# Nanobody design against a histidine kinase

Target, a histidine kinase from Oceanospirillaceae (possibly a single domain): MSQLAAHFDQEALSMLQEVMDDEFPELVDVYLRDSDQRLPLLHQAIAAESADDIRELAHSFKGASSNVSAHVLAELCFGLEKAGRDNELANVQEQLSDIEREYHQVKSLLQGMING

Starting nanobody: QVQLVESGGGSVQAGGSLRLSCAASGNTSSISTFGWFRQAPGKEREGVAALYVLLNIGYYADSVKGRFTVSLDNAKNTVYLQMNSLKPEDTALYYCAAAVRISSRGGLRPESYDYWGQGTQVTVSA

Modelled complex:
Amino acid sequence: MSQLAAHFDQEALSMLQEVMDDEFPELVDVYLRDSDQRLPLLHQAIAAESADDIRELAHSFKGASSNVSAHVLAELCFGLEKAGRDNELANVQEQLSDIEREYHQVKSLLQGMING
Amino acid sequence: QVQLVESGGGSVQAGGSLRLSCAASGNTSSISTFGWFRQAPGKEREGVAALYVLLNIGYYADSVKGRFTVSLDNAKNTVYLQMNSLKPEDTALYYCAAAVRISSRGGLRPESYDYWGQGTQVTVSA
């Protein structure tokens, strides 16, 4: 549980689990499937130097991550959203690498919560 | 109880666009998932898109990915289906659906839904 605090708002996550109850595993599955599909799209948007696509994809990833209480990932997504919004693309590849690393931790922890 | 009323259907030529609306009323705060389904004559009802309300995430059938977008206006309790690059194969009666619980069978299965609208006709001519 304490390693959750490094990646999640634990109080919000605990409340989400309580509210969702036996629906929590499917909520996690929906989030993970969507997130897995979004990462390749972010890679494509960065390769194309499309600031608008980077902004839009990062914005929605931020929102979904906030809604599963993954506040660290959401903050990283906000940074990438801001880079796209401001058309400041010099470091977006490194920013995406940070997002992927954090997402990998979030995914592992969420899977552990639904698999036992 | 939840009531769903679809609108926005009509006729359009191939390549055109339509936006369907589904106005939800009643106990709308209990809704976890909205779905869009369609049924062509002689075919089974098939899932087109689902929106998971809490996450604001859309899922789509492979046949419509990249062309259709589902969205929600919480202030109006209205879910939309934006349909672009329409094909004659998209011709069908389109239904809005809502569920109170998230189903383990996924959002594109009719069995996942508790409430259904009456449907709105979409006709795409060649």
């Amino acid at each position: 549980m304490s390693q959750l605090a490094a990646h999640f708002d634990q109080e919000a996550l605990s409340m989400l689990q309580e509210v969702m109850d036996d629906e929590f595993p499917e909520l996690v599955d929906v989030y993970l499937r969507d997130s897995d599909q979004r990462l390749p799209l972010l890679h494509q948007a960065i390769a194309a130097e499309s600031a608008d696509d980077i902004r839009e994809l990062a914005h929605s990833f931020k929102g979904a991550s906030s809604n599963v209480s993954a506040h660290v990932l959401a903050e990283l997504c906000f940074g990438l959203e801001k880079a796209g919004r401001d058309n400041e693309l010099a470091n977006v590849q490194e920013q995406l690498s940070d997002i992927e690393r954090e997402y990998h931790q979030v995914k592992s922890l969420l899977q552990g919560m639904i698999n036992g | 109880q939840v009531q769903l009323v679809e609108s926005g259907g009509g006729s359009v030529q191939a390549g055109g666009s339509l936006r369907l609306s589904c106005a939800a009323s009643g106990n709308t705060s209990s809704i976890s998932t909205f779905g869009w389904f369609r049924q062509a004559p002689g075919k089974e009802r098939e899932g087109v898109a689902a929106l998971y309300v809490l996450l604001n995430i859309g899922y789509y059938a492979d046949s419509v990915k990249g062309r259709f977008t589902v969205s929600l206006d919480n202030a109006k309790n209205t879910v939309y289906l934006q349909m672009n690059s329409l094909k004659p194969e998209d011709t069908a009666l389109y239904y809005c659906a809502a569920a109170v619980r998230i189903s383990s069978r996924g959002g594109l299965r009719p069995e996942s839904y508790d409430y259904w609208g009456q449907g709105t006709q979409v006709t795409v001519s060649a």

The site is mostly helical, with the target's hydrophobic L27, V30 and Y31 flanked by acidic D22, E23, E26, D29 and D34. In the starting binder, Y52, L54, L55 and I57 of CDR2 cover the hydrophobic patch, while R101 and I102 of CDR3 meet the acidic edge. Numbering is sequential along each chain rather than by an antibody scheme.

All structures and binding effects are predicted from computer models, not measured. Each variant is made from, and compared with, the best design so far, called the parent sequence.

## Variant 1

Problem: Is complex formation with the target predicted to be favoured or disfavoured by T33V?

Solution: Strongly favoured, and the change is kept. Neither threonine nor valine at this CDR1 position touches the target consistently, so contacts do not explain the gain. Replacing a hydroxyl with a methyl may help the nanobody's own packing.

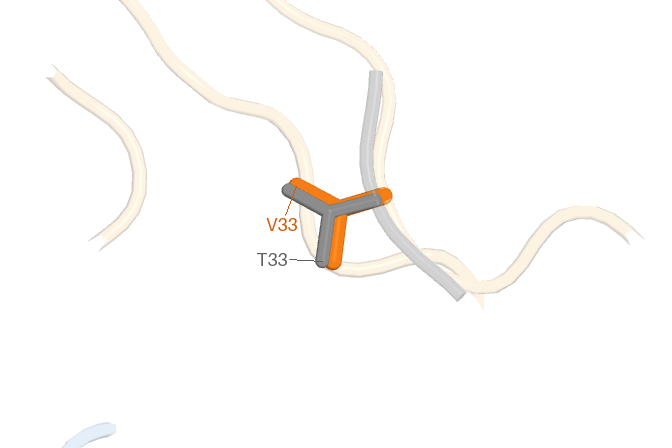
T33V, with the old side chain gray and the new one orange; target residues, blue in these close-ups, are too distant to appear here. Only one of the repeated predictions is pictured each time, with dashes for its possible hydrogen bonds; the discussion ignores those that don't recur across predictions.

## Variant 2

Problem: How is L54F expected to alter the way the binder recognises the target?

Solution: Predicted recognition worsens, so L54 stays. This CDR2 leucine rests against target L27 and N67, and its backbone hydrogen-bonds to N67. Phenylalanine preserves all this and also reaches target L16 and M20. The contacts leave the setback unexplained, but show that touching more surface need not help.

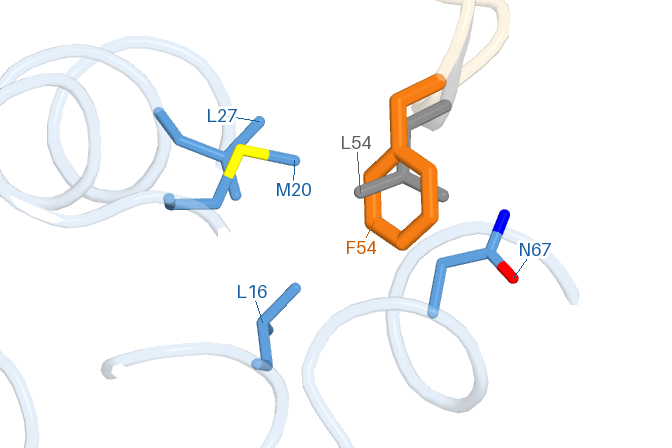
L54F beside target L16, M20, L27 and N67.

## Variant 3

Problem: What is the expected binding outcome of L54F/Y59V/R101W relative to the parent sequence?

Solution: Likely severely impaired, so the variant is dropped. It cannot be placed reliably on the target. In the parent, Y59 of CDR2 hydrogen-bonds to target R33, and R101 forms salt bridges with target D22 and E23. Valine lacks the hydroxyl and tryptophan the charge, so either loss could add to the effect of L54F.

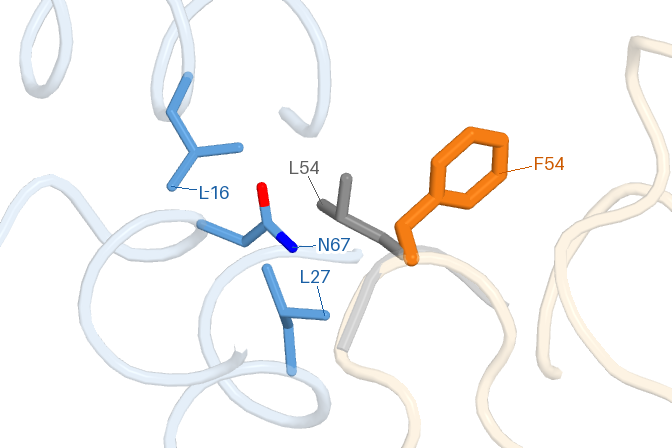
L54F, with the variant overlaid on the earlier design's pose, near target L16, L27 and N67.

## Variant 4

Problem: With L55I/I57Y/Y59V, is the binder predicted to become less sticky toward the target?

Solution: Yes, far less sticky, and the parent stands. The model finds no dependable binding arrangement. Binder L55 and I57 normally share target V30 and Y31, with L55 also on L27 and I57 on D34 and A64. Altered branching at 55, a bulky ring at 57 and the loss of Y59 could each spoil the fit.

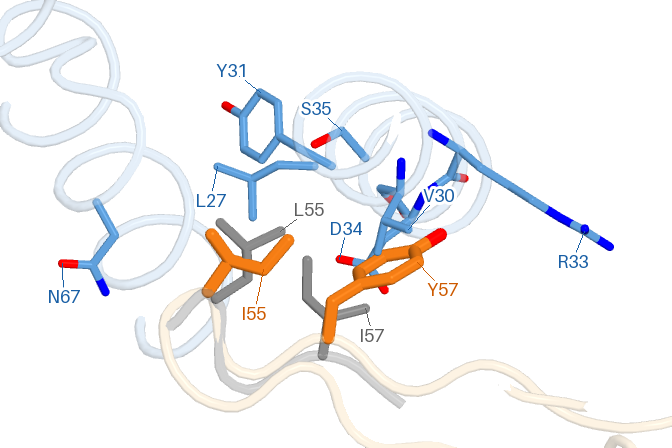
L55I/I57Y, overlaid on the earlier design's pose, with target L27, V30, Y31, R33, D34, S35 and N67.

## Variant 5

Problem: Does Y52W favour or disfavour complex formation in the model?

Solution: It strongly disfavours it and is discarded. Binder Y52 lies against target V30, whereas the tryptophan variant has no trustworthy placement. The fused rings may be too broad for this space beside the helix.

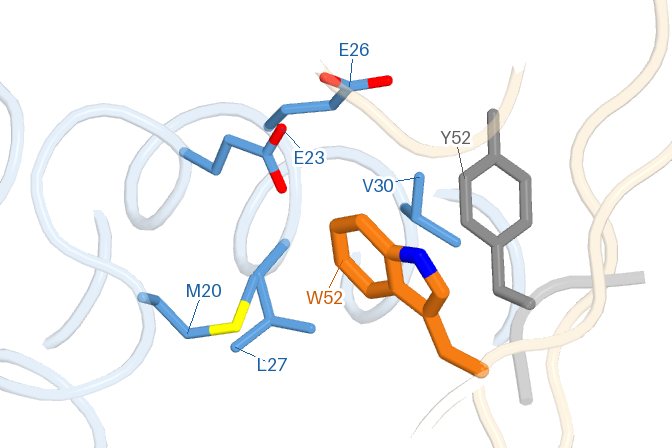
Y52W with target M20, E23, E26, L27 and V30.

## Variant 6

Problem: What does Y52E do to predicted recognition of the target?

Solution: Recognition worsens greatly, and Y52 remains. Again the bound position is uncertain. Glutamate replaces the ring covering target V30 with a negative charge, probably a poor match for both that hydrophobic side chain and the nearby target E26.

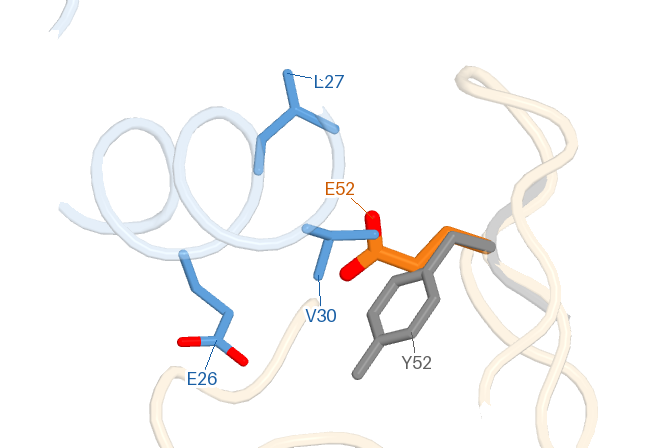
Y52E, overlaid on the earlier design's pose, with target E26, L27 and V30.

## Variant 7

Problem: How is L55Y/S103N expected to bind compared with the parent sequence?

Solution: Likely far worse, so the pair is set aside. No reliable complex emerges. Binder S103, in CDR3, only grazes target E26, while L55 nestles among target L27, V30 and Y31. A large ring with a polar tip at that central spot is the likelier culprit, though the changes are not separated here.

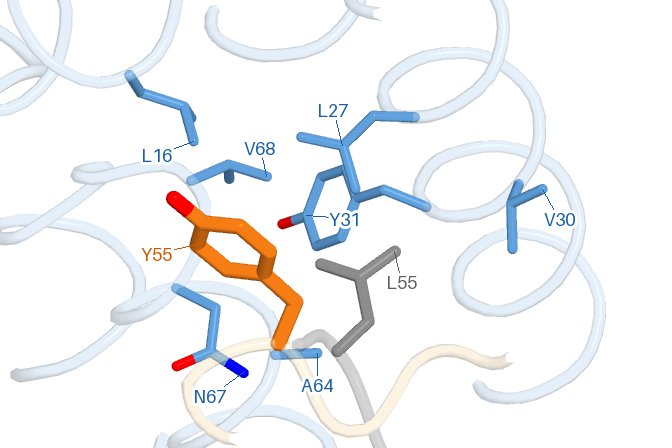
L55Y among target L16, L27, V30, Y31, A64, N67 and V68.

## Variant 8

Problem: Does I31T/S32K make the modelled binder less sticky?

Solution: No, it is predicted to be stickier, and becomes the parent sequence. In CDR1, S32 only brushes target E23, but K32 lies against it and forms a salt bridge. Position 31 has no lasting target contact with either side chain. Binder Y59 loses its packing on target R33, and I102 on E23. The new charge pair plausibly outweighs these losses, although I31T may contribute.

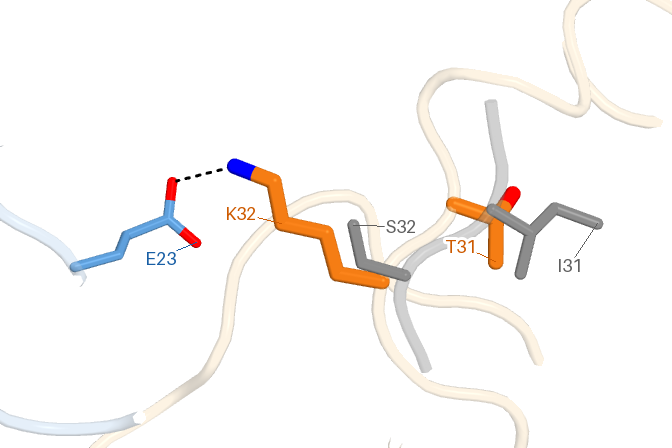
I31T/S32K near target E23.

## Variant 9

Problem: Is predicted complex formation favoured or disfavoured by Y52I?

Solution: Favoured, and the change is carried forward. Isoleucine covers target V30 as tyrosine does. Meanwhile binder S104, in CDR3, gains hydrogen bonds to target E26 and D29. The smaller hydrophobic side chain may let CDR3 settle differently against the helix.

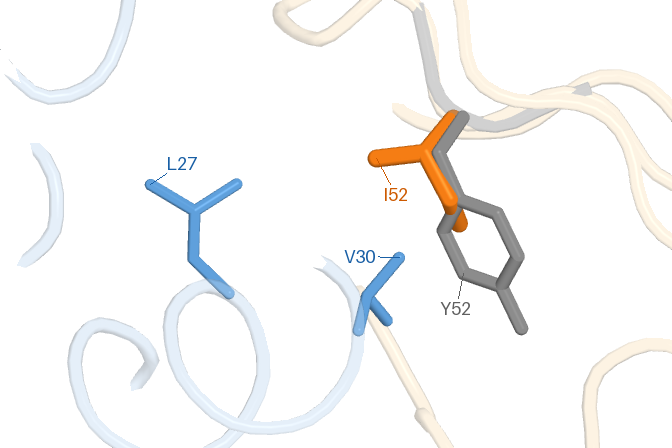
Y52I beside target L27 and V30.

## Variant 10

Problem: How does L54W/L55F alter recognition in the model?

Solution: Predicted recognition worsens sharply, and both leucines stay. Binder W54 adds target L16, M20 and further bonding to N67, while F55 extends to target A64 and V68. However, binder I57 loses its hold on target V30 and A64, and S104 its packing on E26. The adjacent large rings may prop their neighbours away from the surface.

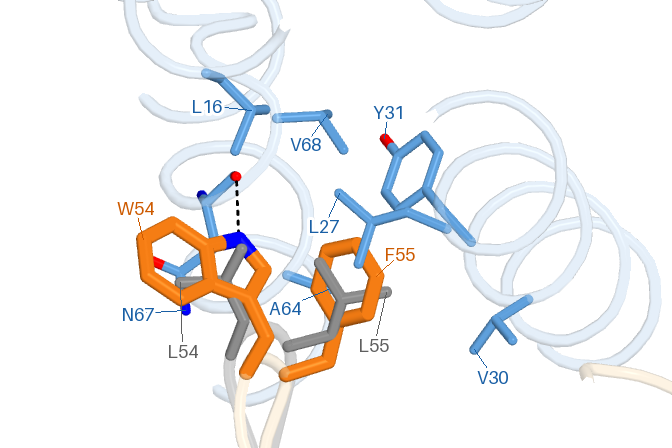
L54W/L55F with target L16, L27, V30, Y31, A64, N67 and V68.

## Variant 11

Problem: What binding outcome is expected for L54F/V100R relative to the parent sequence?

Solution: Likely comparable, so the parent stands. Binder F54 adds packing on target L16 and N67, while L55 loses contact with N67. In CDR3, R100 merely skims target E23, as valine does. Its positive charge finds no salt bridge despite the acidic surroundings.

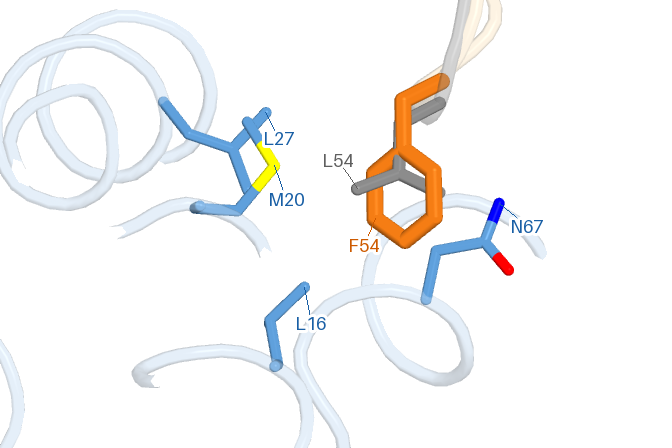
L54F near target L16, M20, L27 and N67.

## Variant 12

Problem: With L54F alone on the present parent sequence, is the binder predicted to be less sticky?

Solution: No, about equally sticky, and the change is not adopted. The same trade appears: F54 gains target L16 and N67 as binder L55 gives up N67. This suggests V100R does little in variant 11. Since L54F is unfavourable in variant 2, its effect seems to depend on the surrounding sequence.

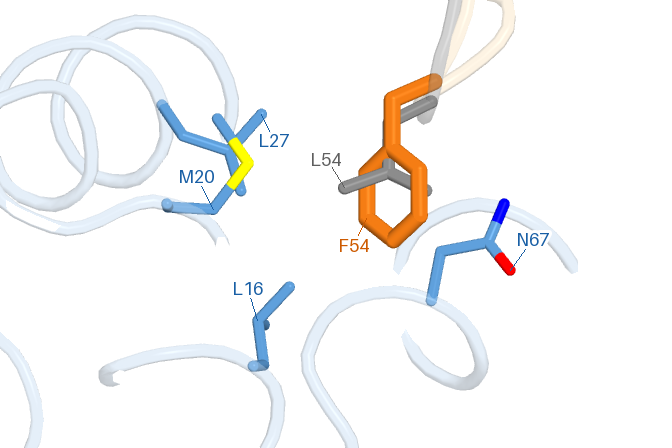
L54F alongside target L16, M20, L27 and N67.

## Variant 13

Problem: Is complex formation expected to be favoured or disfavoured by I52Y/L54F/S103N?

Solution: Favoured, and all three changes enter the parent sequence. The restored Y52 still covers target V30, F54 reaches target L16, and N103, like serine, has only glancing contact with target E26. Binder Y59 regains packing on target R33 and S104 adds V30, while K32 keeps its salt bridge to E23 but loses the packing. No single change can be credited. Since Y52I helps earlier and L54F alone does not, the benefit may lie in the combination.

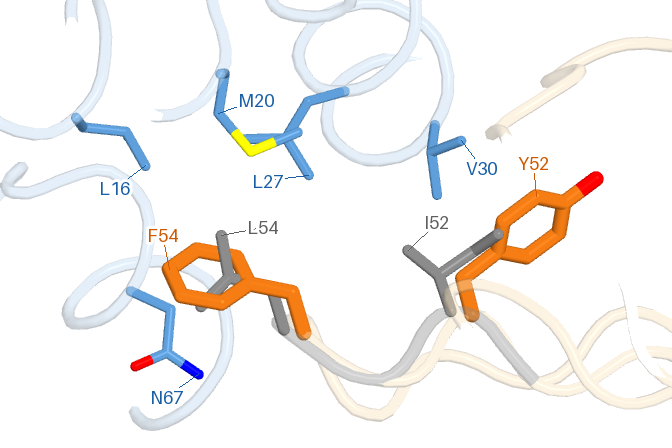
I52Y/L54F with target L16, M20, L27, V30 and N67.

## Variant 14

Problem: How is Y59K/R101Y predicted to affect recognition?

Solution: Recognition worsens greatly, so the pair is rejected. The model cannot settle on a placement. In the parent, Y59 lies along target R33 and hydrogen-bonds to the backbone of V30 and D34, while R101 pairs with target D22. Lysine could repel R33, and tyrosine cannot supply the salt bridge.

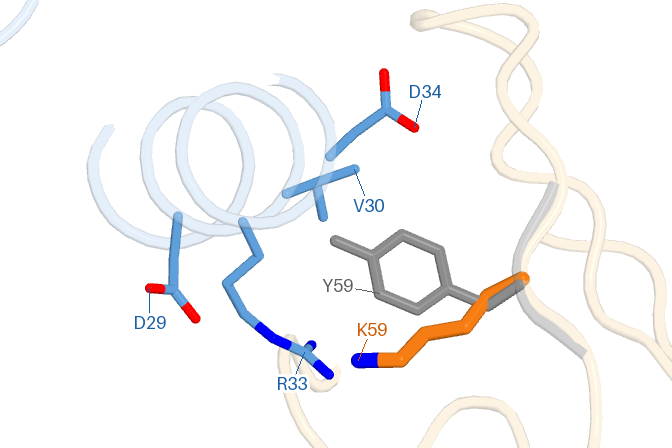
Y59K, overlaid on the earlier design's pose, with target D29, V30, R33 and D34.

## Variant 15

Problem: How should I57K/I102Y/R105Q bind relative to the parent sequence, according to the model?

Solution: Likely much more weakly, and the parent is retained. The variant's position on the target is unresolved. Lysine puts a charge where I57 meets target V30, D34 and A64, and tyrosine adds bulk where I102 meets target E26 and L27. Glutamine removes CDR3 R105's salt bridge to target D29, though also its closeness to the like-charged R33. Their separate effects are unknown.

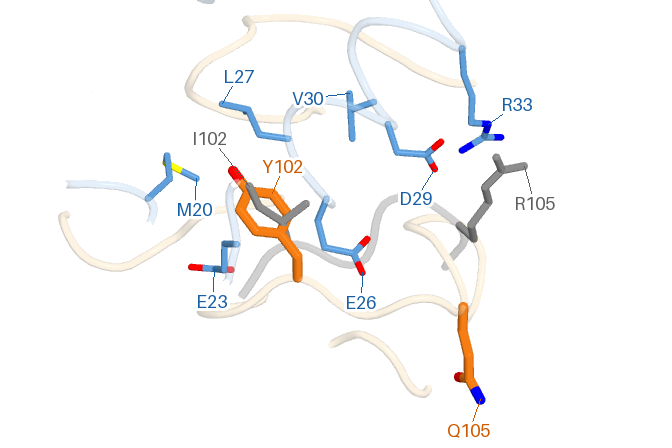
I102Y/R105Q, overlaid on the earlier design's pose, with target M20, E23, E26, L27, D29, V30 and R33.

## What the target wants

The best design overall is variant 13, carrying I31T/S32K/T33V/L54F/S103N. It has a confidently modelled interface and is predicted to bind far better than the starting nanobody.

Final sequence: QVQLVESGGGSVQAGGSLRLSCAASGNTSSTKVFGWFRQAPGKEREGVAALYVFLNIGYYADSVKGRFTVSLDNAKNTVYLQMNSLKPEDTALYYCAAAVRINSRGGLRPESYDYWGQGTQVTVSA

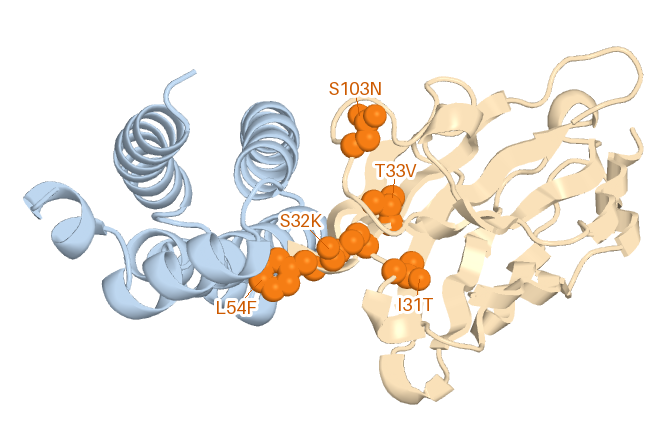
The whole final complex, with the target pale blue, the binder pale orange and side chains that differ from the start as orange spheres.

The predictions favour a closely fitted hydrophobic CDR2 over target L27, V30 and Y31: tyrosine or isoleucine at binder position 52, leucine at 55 and isoleucine at 57. Position 54 takes leucine or, in a suitable background, phenylalanine, with its backbone bonded to target N67.

Around this core, they favour well-placed positive charges, with binder K32, R101 and R105 facing target E23, D22 and D29 respectively. Binder Y59 and S104 supply hydrogen bonds, and I102 covers target E26 and L27. Valine at binder position 33 helps without a steady target contact.

The predictions argue against tryptophan or glutamate at binder position 52. Variants that replace L55, I57, Y59, R101, I102 or R105 also fare much worse, although these changes always come in combinations. Extra aromatic bulk deserves particular caution, as its new contacts can come at the expense of its neighbours'.